Designing a minibinder against the biofilm growth-associated repressor

The starting design is a 63-residue, three-helix minibinder that lays its first two helices against a mostly helical surface of the biofilm growth-associated repressor from Chloroflexota. All structures and binding outcomes here come from computation rather than measurement.

Target sequence: MRDENQEPVAALFKALMHPTRIAILDLLREGAQCVCHLEAALDVRQAYVSQQLSVLREAGLVEDERDGLNVYYRVLKPEVYALLDRARAITGTQPMSPLASDQKEACPCPKCASSTLEKQSLERNR

Starting design: SFKSPEQWIRWFRAILEILLKLGPSDETFDEMERVGKEAGRENGVPEEIVERLIAEAREARRS

In silico complex, binder last:
Amino acid sequence: MRDENQEPVAALFKALMHPTRIAILDLLREGAQCVCHLEAALDVRQAYVSQQLSVLREAGLVEDERDGLNVYYRVLKPEVYALLDRARAITGTQPMSPLASDQKEACPCPKCASSTLEKQSLERNR
Amino acid sequence: SFKSPEQWIRWFRAILEILLKLGPSDETFDEMERVGKEAGRENGVPEEIVERLIAEAREARRS
């Protein structure tokens, strides 16, 4: 056909065949998230999350945006969610623990060290 | 994460079912086989199973 968007179908489906990449997309459904949030929500090694984000970026599904010291990721092609929803309907599967990972406004990850250091200081001095 | 190789196989079949609705080329099936074998190994699925699933999808396209 005439679609020259450099978005081959196989590359798209390859990106969807890894459970961590599926979970990353689920977490990004509500909007952009920082890498630290994704690491904390998925409870996996930071290097591994970064590796999976790189695959998604190379597939054209997400992009990174720097804002000061933070790197945020967001979905470029929200149509991917229709594919995920259909595949989950066909297989009868559910996203992993989405309630715990749905806290969009909070970033409880260890990479937000200022919050952790502040809590440790307050507990010790209280 | 997938609980078993059988669960991954069901997911891969679902992906192929969706793919078939898009009118895939032979090149697309070749790529899907390659990436399916790689992902299948990570989930305890022998490559011959992926080959069979791809062959089934190619036959379904002809229908």
């Amino acid at each position: 056909m005439r679609d020259e968007n450099q978005e081959p179908v196989a590359a798209l489906f390859k990106a969807l065949m890894h459970p961590t990449r599926i979970a990353i997309l689920d977490l990004l459904r509500e909007g952009a998230q920082c890498v630290c949030h994704l690491e904390a929500a998925l409870d996996v090694r930071q290097a591994y999350v970064s590796q999976q984000l790189s695959v998604l970026r190379e597939a054209g599904l997400v992009e990174d945006e720097r804002d000061g010291l933070n790197v945020y990721y967001r979905v470029l092609k929200p149509e991917v969610y229709a594919l995920l929803d259909r595949a989950r309907a066909i297989t009868g599967t559910q996203p992993m623990s989405p309630l715990a990972s749905d806290q969009k406004e909070a970033c409880p990850c260890p990479k937000c060290a200022s919050s952790t250091l502040e809590k440790q200081s307050l507990e010790r001095n209280r | 994460s997938f609980k078993s190789p059988e669960q991954w196989i069901r997911w891969f079949r679902a992906i192929l079912e969706i793919l078939l609705k898009l009118g895939p080329s032979d090149e697309t099936f070749d790529e899907m086989e390659r990436v399916g074998k790689e992902a299948g190994r990570e989930n305890g699925v022998p490559e011959e199973i992926v080959e069979r699933l791809i062959a089934e999808a190619r036959e379904a396209r002809r229908s």

Helix 1 makes most of the interface. Its Trp11 hydrogen-bonds to the backbone of target Leu16, Ala14 and Ile18 rest on target Ala87 and Ile90, and several aliphatic side chains gather around target Phe13. Helix 2 runs alongside, touching target Ala10, Phe13, Lys14 and Met17. Every replacement is in the binder, and each variant is built from, and compared with, the best design so far.

1. Changing leucine 19 to aspartate and methionine 32 to isoleucine weakens predicted binding. Both original side chains touch target Phe13, and the variant has no reliable placement on the target. Burying a carboxylate beside an aromatic ring is a likely cost, though the two replacements cannot be separated.

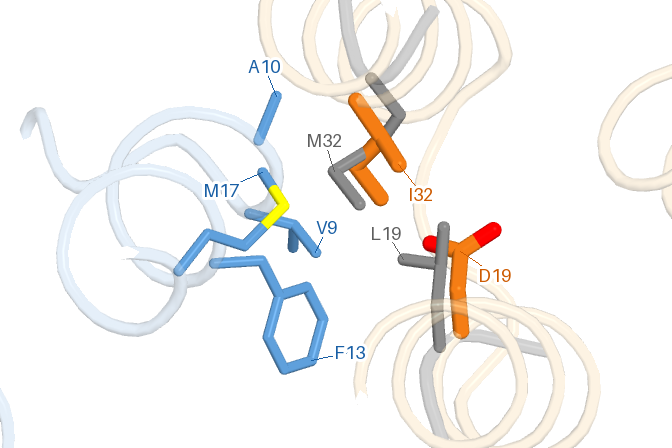
Leucine 19 to aspartate and methionine 32 to isoleucine, overlaid on the earlier pose near target Ala10 and Phe13, with old side chains gray, new ones orange and target residues blue. The close-ups each come from a single predicted structure, whose polar contacts are dashed; the text follows the consensus of the predictions, so the two can differ.

2. With alanine 14 to tyrosine, predicted binding is weaker. The alanine methyl fits against target Ala87 and Ile90, whereas the tyrosine variant finds no convincing position. The helices probably approach too closely here to admit a ring.

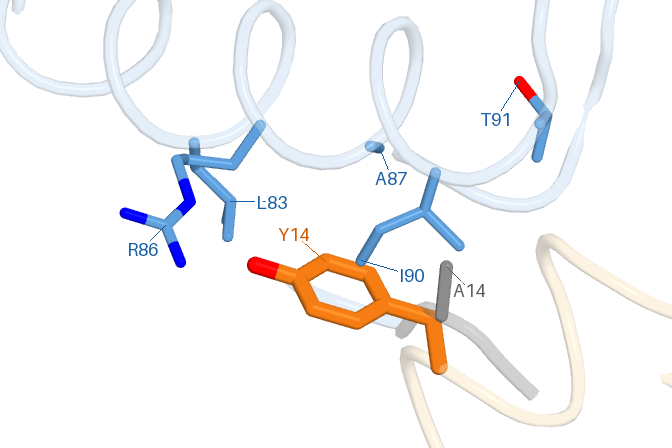
Alanine 14 to tyrosine, with target Ala87, Ile90 and their neighbours.

3. Alanine 14 to isoleucine also gives weaker predicted binding. Isoleucine is hydrophobic and smaller than tyrosine, yet the docking again becomes uncertain. This suggests that the limit beside target Ala87 and Ile90 is one of space.

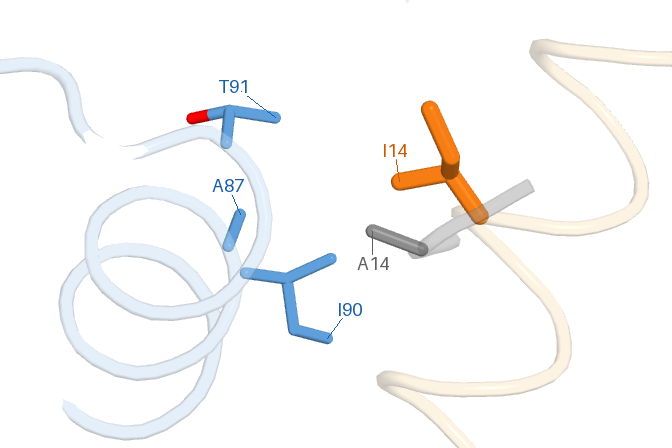
Alanine 14 to isoleucine beside target Ala87, Ile90 and Thr91.

4. The replacement of isoleucine 18 to tryptophan leaves predicted binding weaker. Binder Ile18 sits among target Phe13, Arg86, Ala87 and Ile90, bridging two helices. No clear bound arrangement emerges with tryptophan, perhaps because its rigid indole overfills that space.

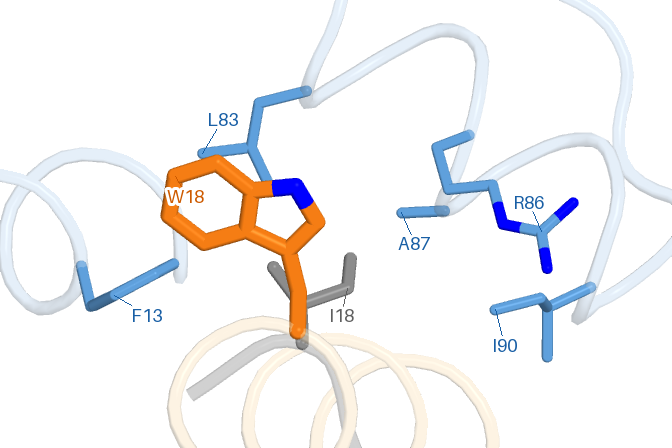
Isoleucine 18 to tryptophan among target Phe13, Arg86, Ala87 and Ile90.

5. Pairing lysine 21 to glutamate with valine 45 to isoleucine makes predicted binding stronger. Binder Lys21 holds a positive charge near target Arg86, and glutamate turns that repulsion into a salt bridge. This is the likelier cause, since loop position 45 has no lasting target contact either way, but neither replacement is tested alone. Binder Trp8 and Trp11 also gain packing against target Met17, while Val35 loses it. Both replacements are kept.

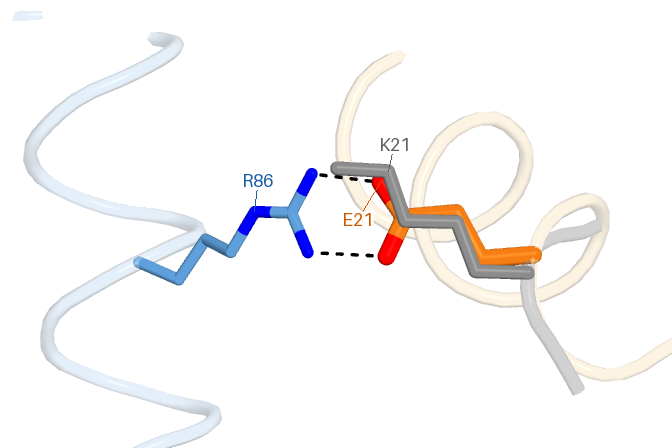
Lysine 21 to glutamate next to target Arg86.

6. After tryptophan 11 to serine and isoleucine 18 to alanine, predicted binding is much weaker. Besides its hydrogen bond, binder Trp11 contacts target Met17, Ile22, Leu84, Ala87 and Arg88, while binder Ile18 covers target Leu83, Arg86 and Ala87. The variant cannot be placed reliably, presumably because the two replacements remove so much buried surface.

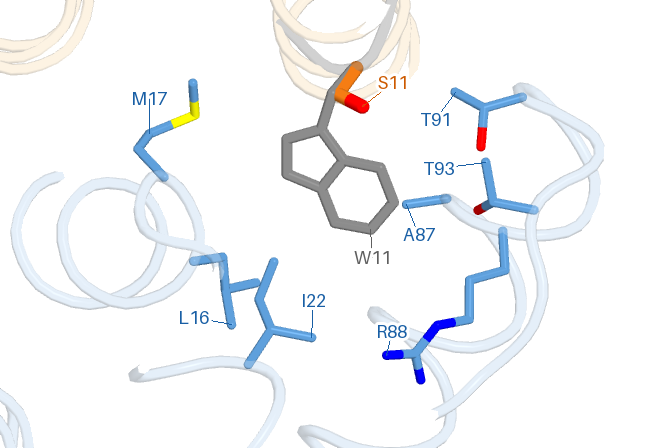
Tryptophan 11 to serine, overlaid on the earlier pose, with target Leu16, Met17, Ile22, Ala87 and Arg88.

7. Arginine 10 to leucine strengthens predicted binding. Arginine only grazes target Thr91, whereas leucine settles against it, plausibly suiting the threonine methyl group. Farther along, binder Phe12 and Leu16 now reach target Phe13, and binder Leu19 reaches target Val9, so the benefit may lie in how the whole helix sits. Leu10 is carried forward.

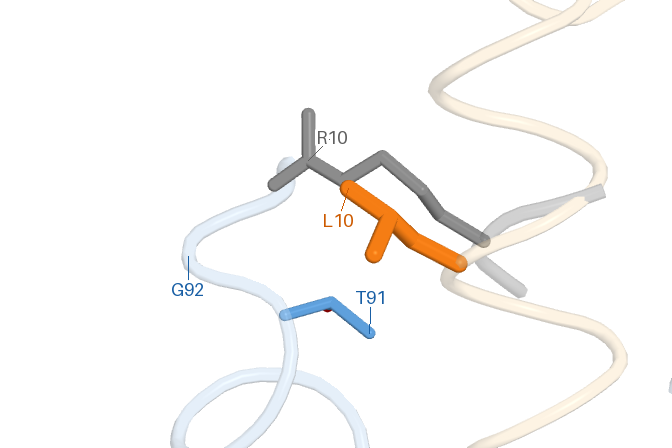
Arginine 10 to leucine beside target Thr91 and Gly92.

8. Combining leucine 10 to arginine with leucine 22 to threonine yields weaker predicted binding. The restored arginine still contacts target Thr91, but the shorter, more polar threonine scarcely reaches target Val9, which leucine covers. Binder Phe12 and Leu16 also lose target Phe13. Undoing the previous replacement could explain the drop, so the share due to Thr22 is unclear.

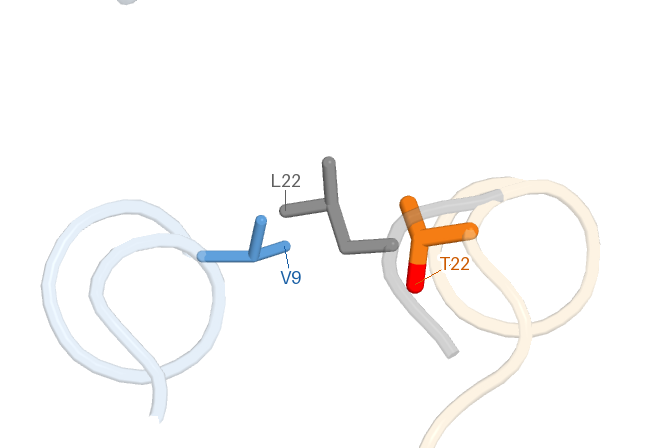
Leucine 22 to threonine near target Val9.

9. This variant carries glycine 23 to alanine, valine 35 to alanine and glutamate 59 to lysine, and its predicted binding is far weaker. Binder position 35 keeps target Lys14 but loses target Phe13, a contact that binder Leu16 also gives up. Positions 23 and 59 make no persistent target contact. These modest changes hardly explain so large a fall; the loop may need a backbone conformation that favors glycine.

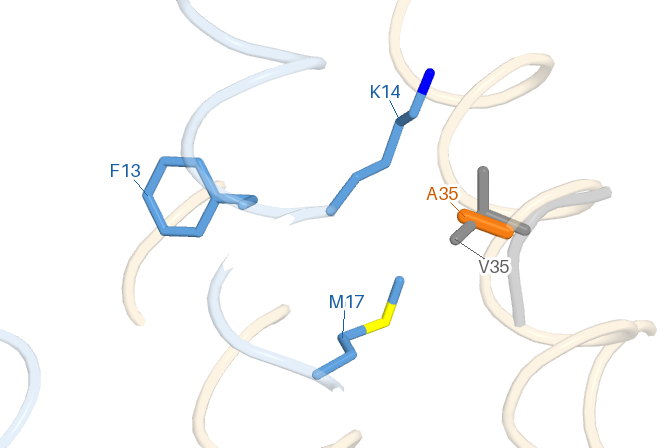
Valine 35 to alanine with target Phe13, Lys14 and Met17.

10. Alanine 14 to isoleucine together with isoleucine 15 to leucine greatly weakens predicted binding. Binder Ala14 faces target Ala87 and Ile90, binder Ile15 faces target Phe13 and Leu16, and the variant lacks a well-defined pose. Crowding at position 14 would agree with variant 3. Leucine may add to the damage, but the background has changed since then.

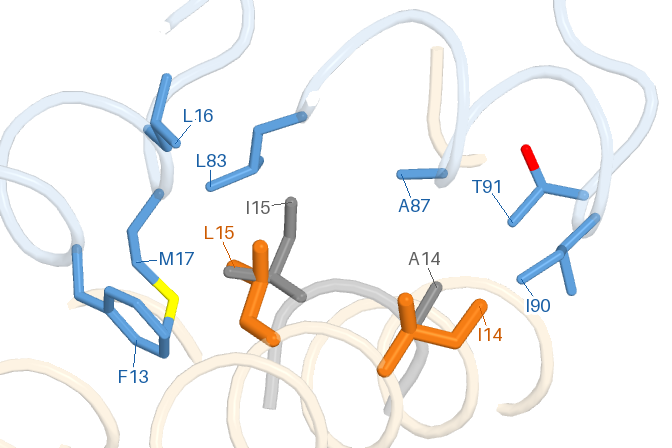
Alanine 14 to isoleucine and isoleucine 15 to leucine, with target Phe13, Leu16, Ala87 and Ile90.

11. For isoleucine 54 to methionine, predicted binding is weaker. Neither side chain at this helix 3 position holds a target contact, yet binder Phe12 and Leu16 lose target Phe13, and binder Ile18 loses target Leu83. Altered packing within the binder may be shifting helix 1.

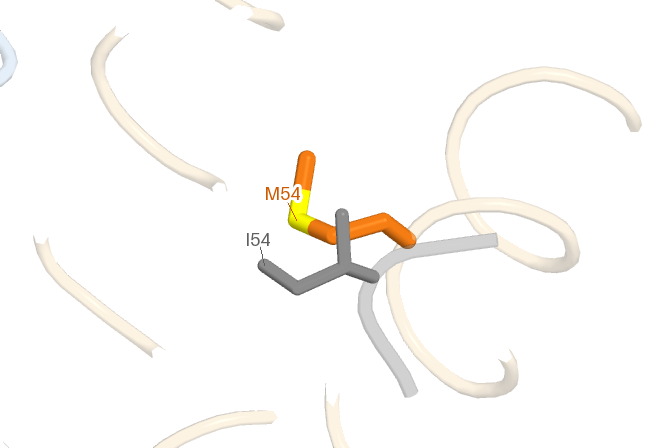
Isoleucine 54 to methionine, with no target residue near enough to draw.

12. Isoleucine 15 to serine with leucine 16 to phenylalanine leaves predicted binding about the same. Both positions still touch target Phe13, although serine no longer reaches target Leu16. The larger ring may make up for the surface that serine gives away. Neither replacement is kept.

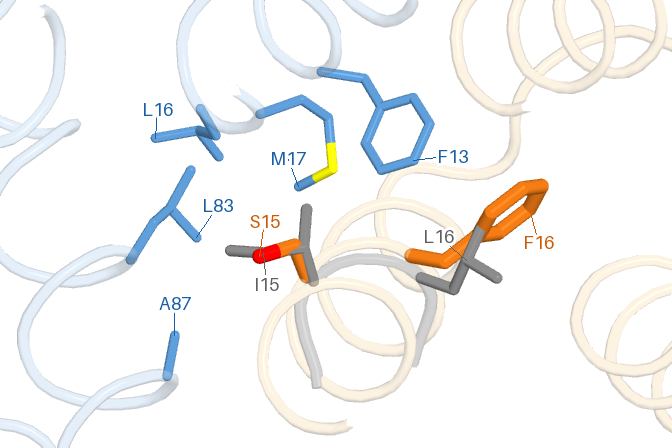
Isoleucine 15 to serine and leucine 16 to phenylalanine, near target Phe13, Leu16 and Met17.

13. With threonine 28 to glutamate, valine 35 to alanine and glutamate 59 to lysine, predicted binding is stronger. Binder position 28 lets go of target Val9 and Ala10, position 35 trades target Phe13 and Lys14 for Ala10, and position 59 stays out of the interface. Meanwhile binder Trp8 gains a hydrogen bond to the backbone of target Met17, and binder Ile15 reaches target Ala87, suggesting a reseating of the helices. Variant 9 shares Ala35 and Lys59, so the contrast comes from adding Glu28, keeping Gly23, or both. All three replacements are retained.

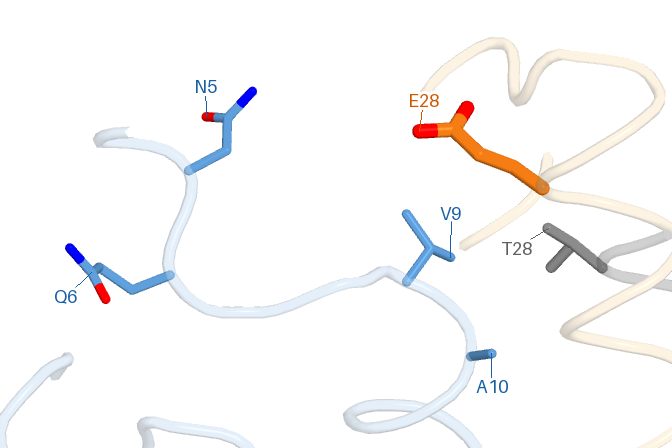
Threonine 28 to glutamate near target Asn5, Gln6, Val9 and Ala10.

14. Leucine 10 to arginine, this time with aspartate 30 to glutamate, gives stronger predicted binding. The contacts do not explain it: either residue at position 10 now only brushes target Thr91, and position 30 stays off the interface. Glutamate's greater helix propensity might steady helix 2, but its effect is not isolated. Both replacements enter the best design so far.

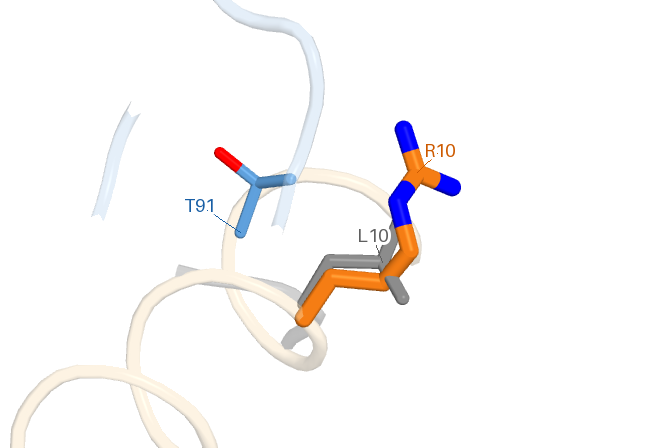
Leucine 10 to arginine beside target Thr91.

15. Making arginine 10 to aspartate alongside glutamate 42 to arginine weakens predicted binding. Position 10 remains at the fringe by target Thr91. Binder Glu42 lies against target His18 and forms a salt bridge with target Arg21, and arginine does neither, as expected for like charges. The bridge from binder Glu38 to target Lys14 also disappears. Lost charge pairing is the likeliest reason, though Asp10 may contribute.

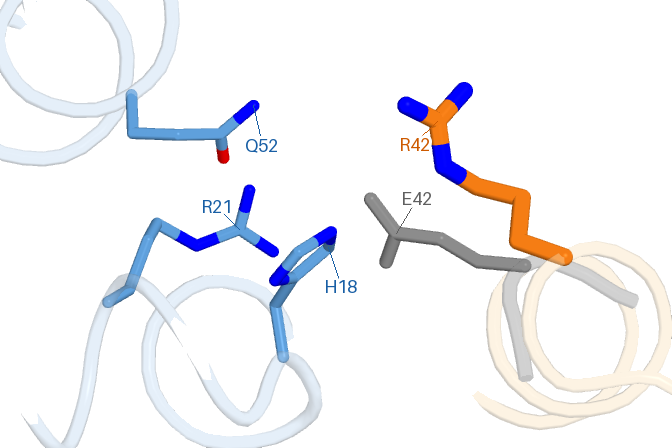
Glutamate 42 to arginine with target His18, Arg21 and Gln52.

16. When glutamate 21 to tyrosine is combined with glutamate 42 to tyrosine, predicted binding is much weaker. The glutamates pair with target Arg86 and Arg21 respectively, and without them no dependable pose is found. Neutral tyrosines cannot form those salt bridges, and their bulk may be a further burden.

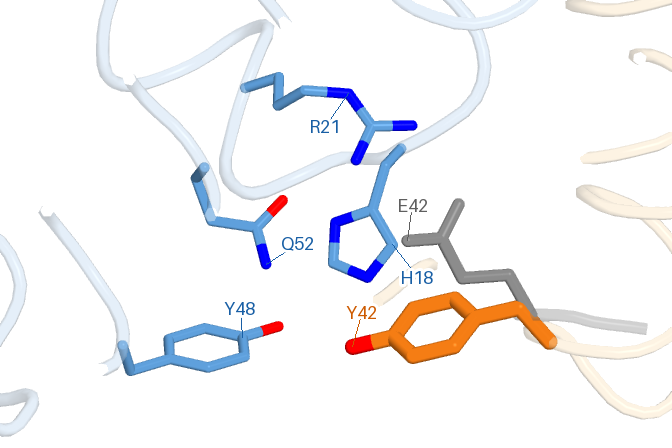
Glutamate 42 to tyrosine, overlaid on the earlier pose, with target His18, Arg21, Tyr48 and Gln52.

The best design overall is variant 14, whose predicted binding is much stronger than that of the start and whose interface is confidently modelled. It carries Glu21, Glu28, Glu30, Ala35, Ile45 and Lys59, with position 10 back at its original arginine.

Final design: SFKSPEQWIRWFRAILEILLELGPSDEEFEEMERAGKEAGRENGIPEEIVERLIAEARKARRS

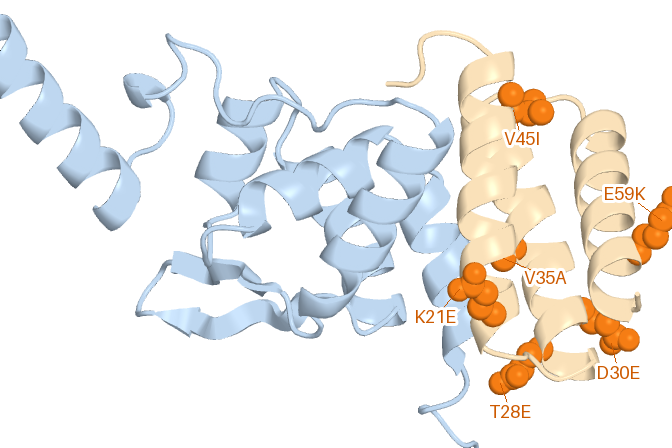
The final complex, with the target pale blue, the binder pale orange and side chains that differ from the start as orange spheres.

For this target, the predictions favor a closely fitted hydrophobic helix flanked by acidic residues. Binder Trp8 and Trp11 supply both packing and hydrogen bonds to the backbone of target Met17 and Leu16. Binder Phe12, Ile15, Leu16 and Leu19 surround target Phe13, with some latitude when positions 15 and 16 change together. Against target Ala87 and Ile90, the preference is for a small side chain at binder position 14 and a medium aliphatic one at 18. Around this core, binder glutamates 21, 38 and 42 pair with target Arg86, Lys14 and Arg21, respectively.

The predictions disfavor extra bulk at binder positions 14 and 18. On the less direct evidence of combined replacements, they also argue against a charge at 19, truncating 11 and 18, and removing the acids at 21 and 42. Even away from the interface they call for care, favoring isoleucine over methionine at 54 and possibly glycine at 23.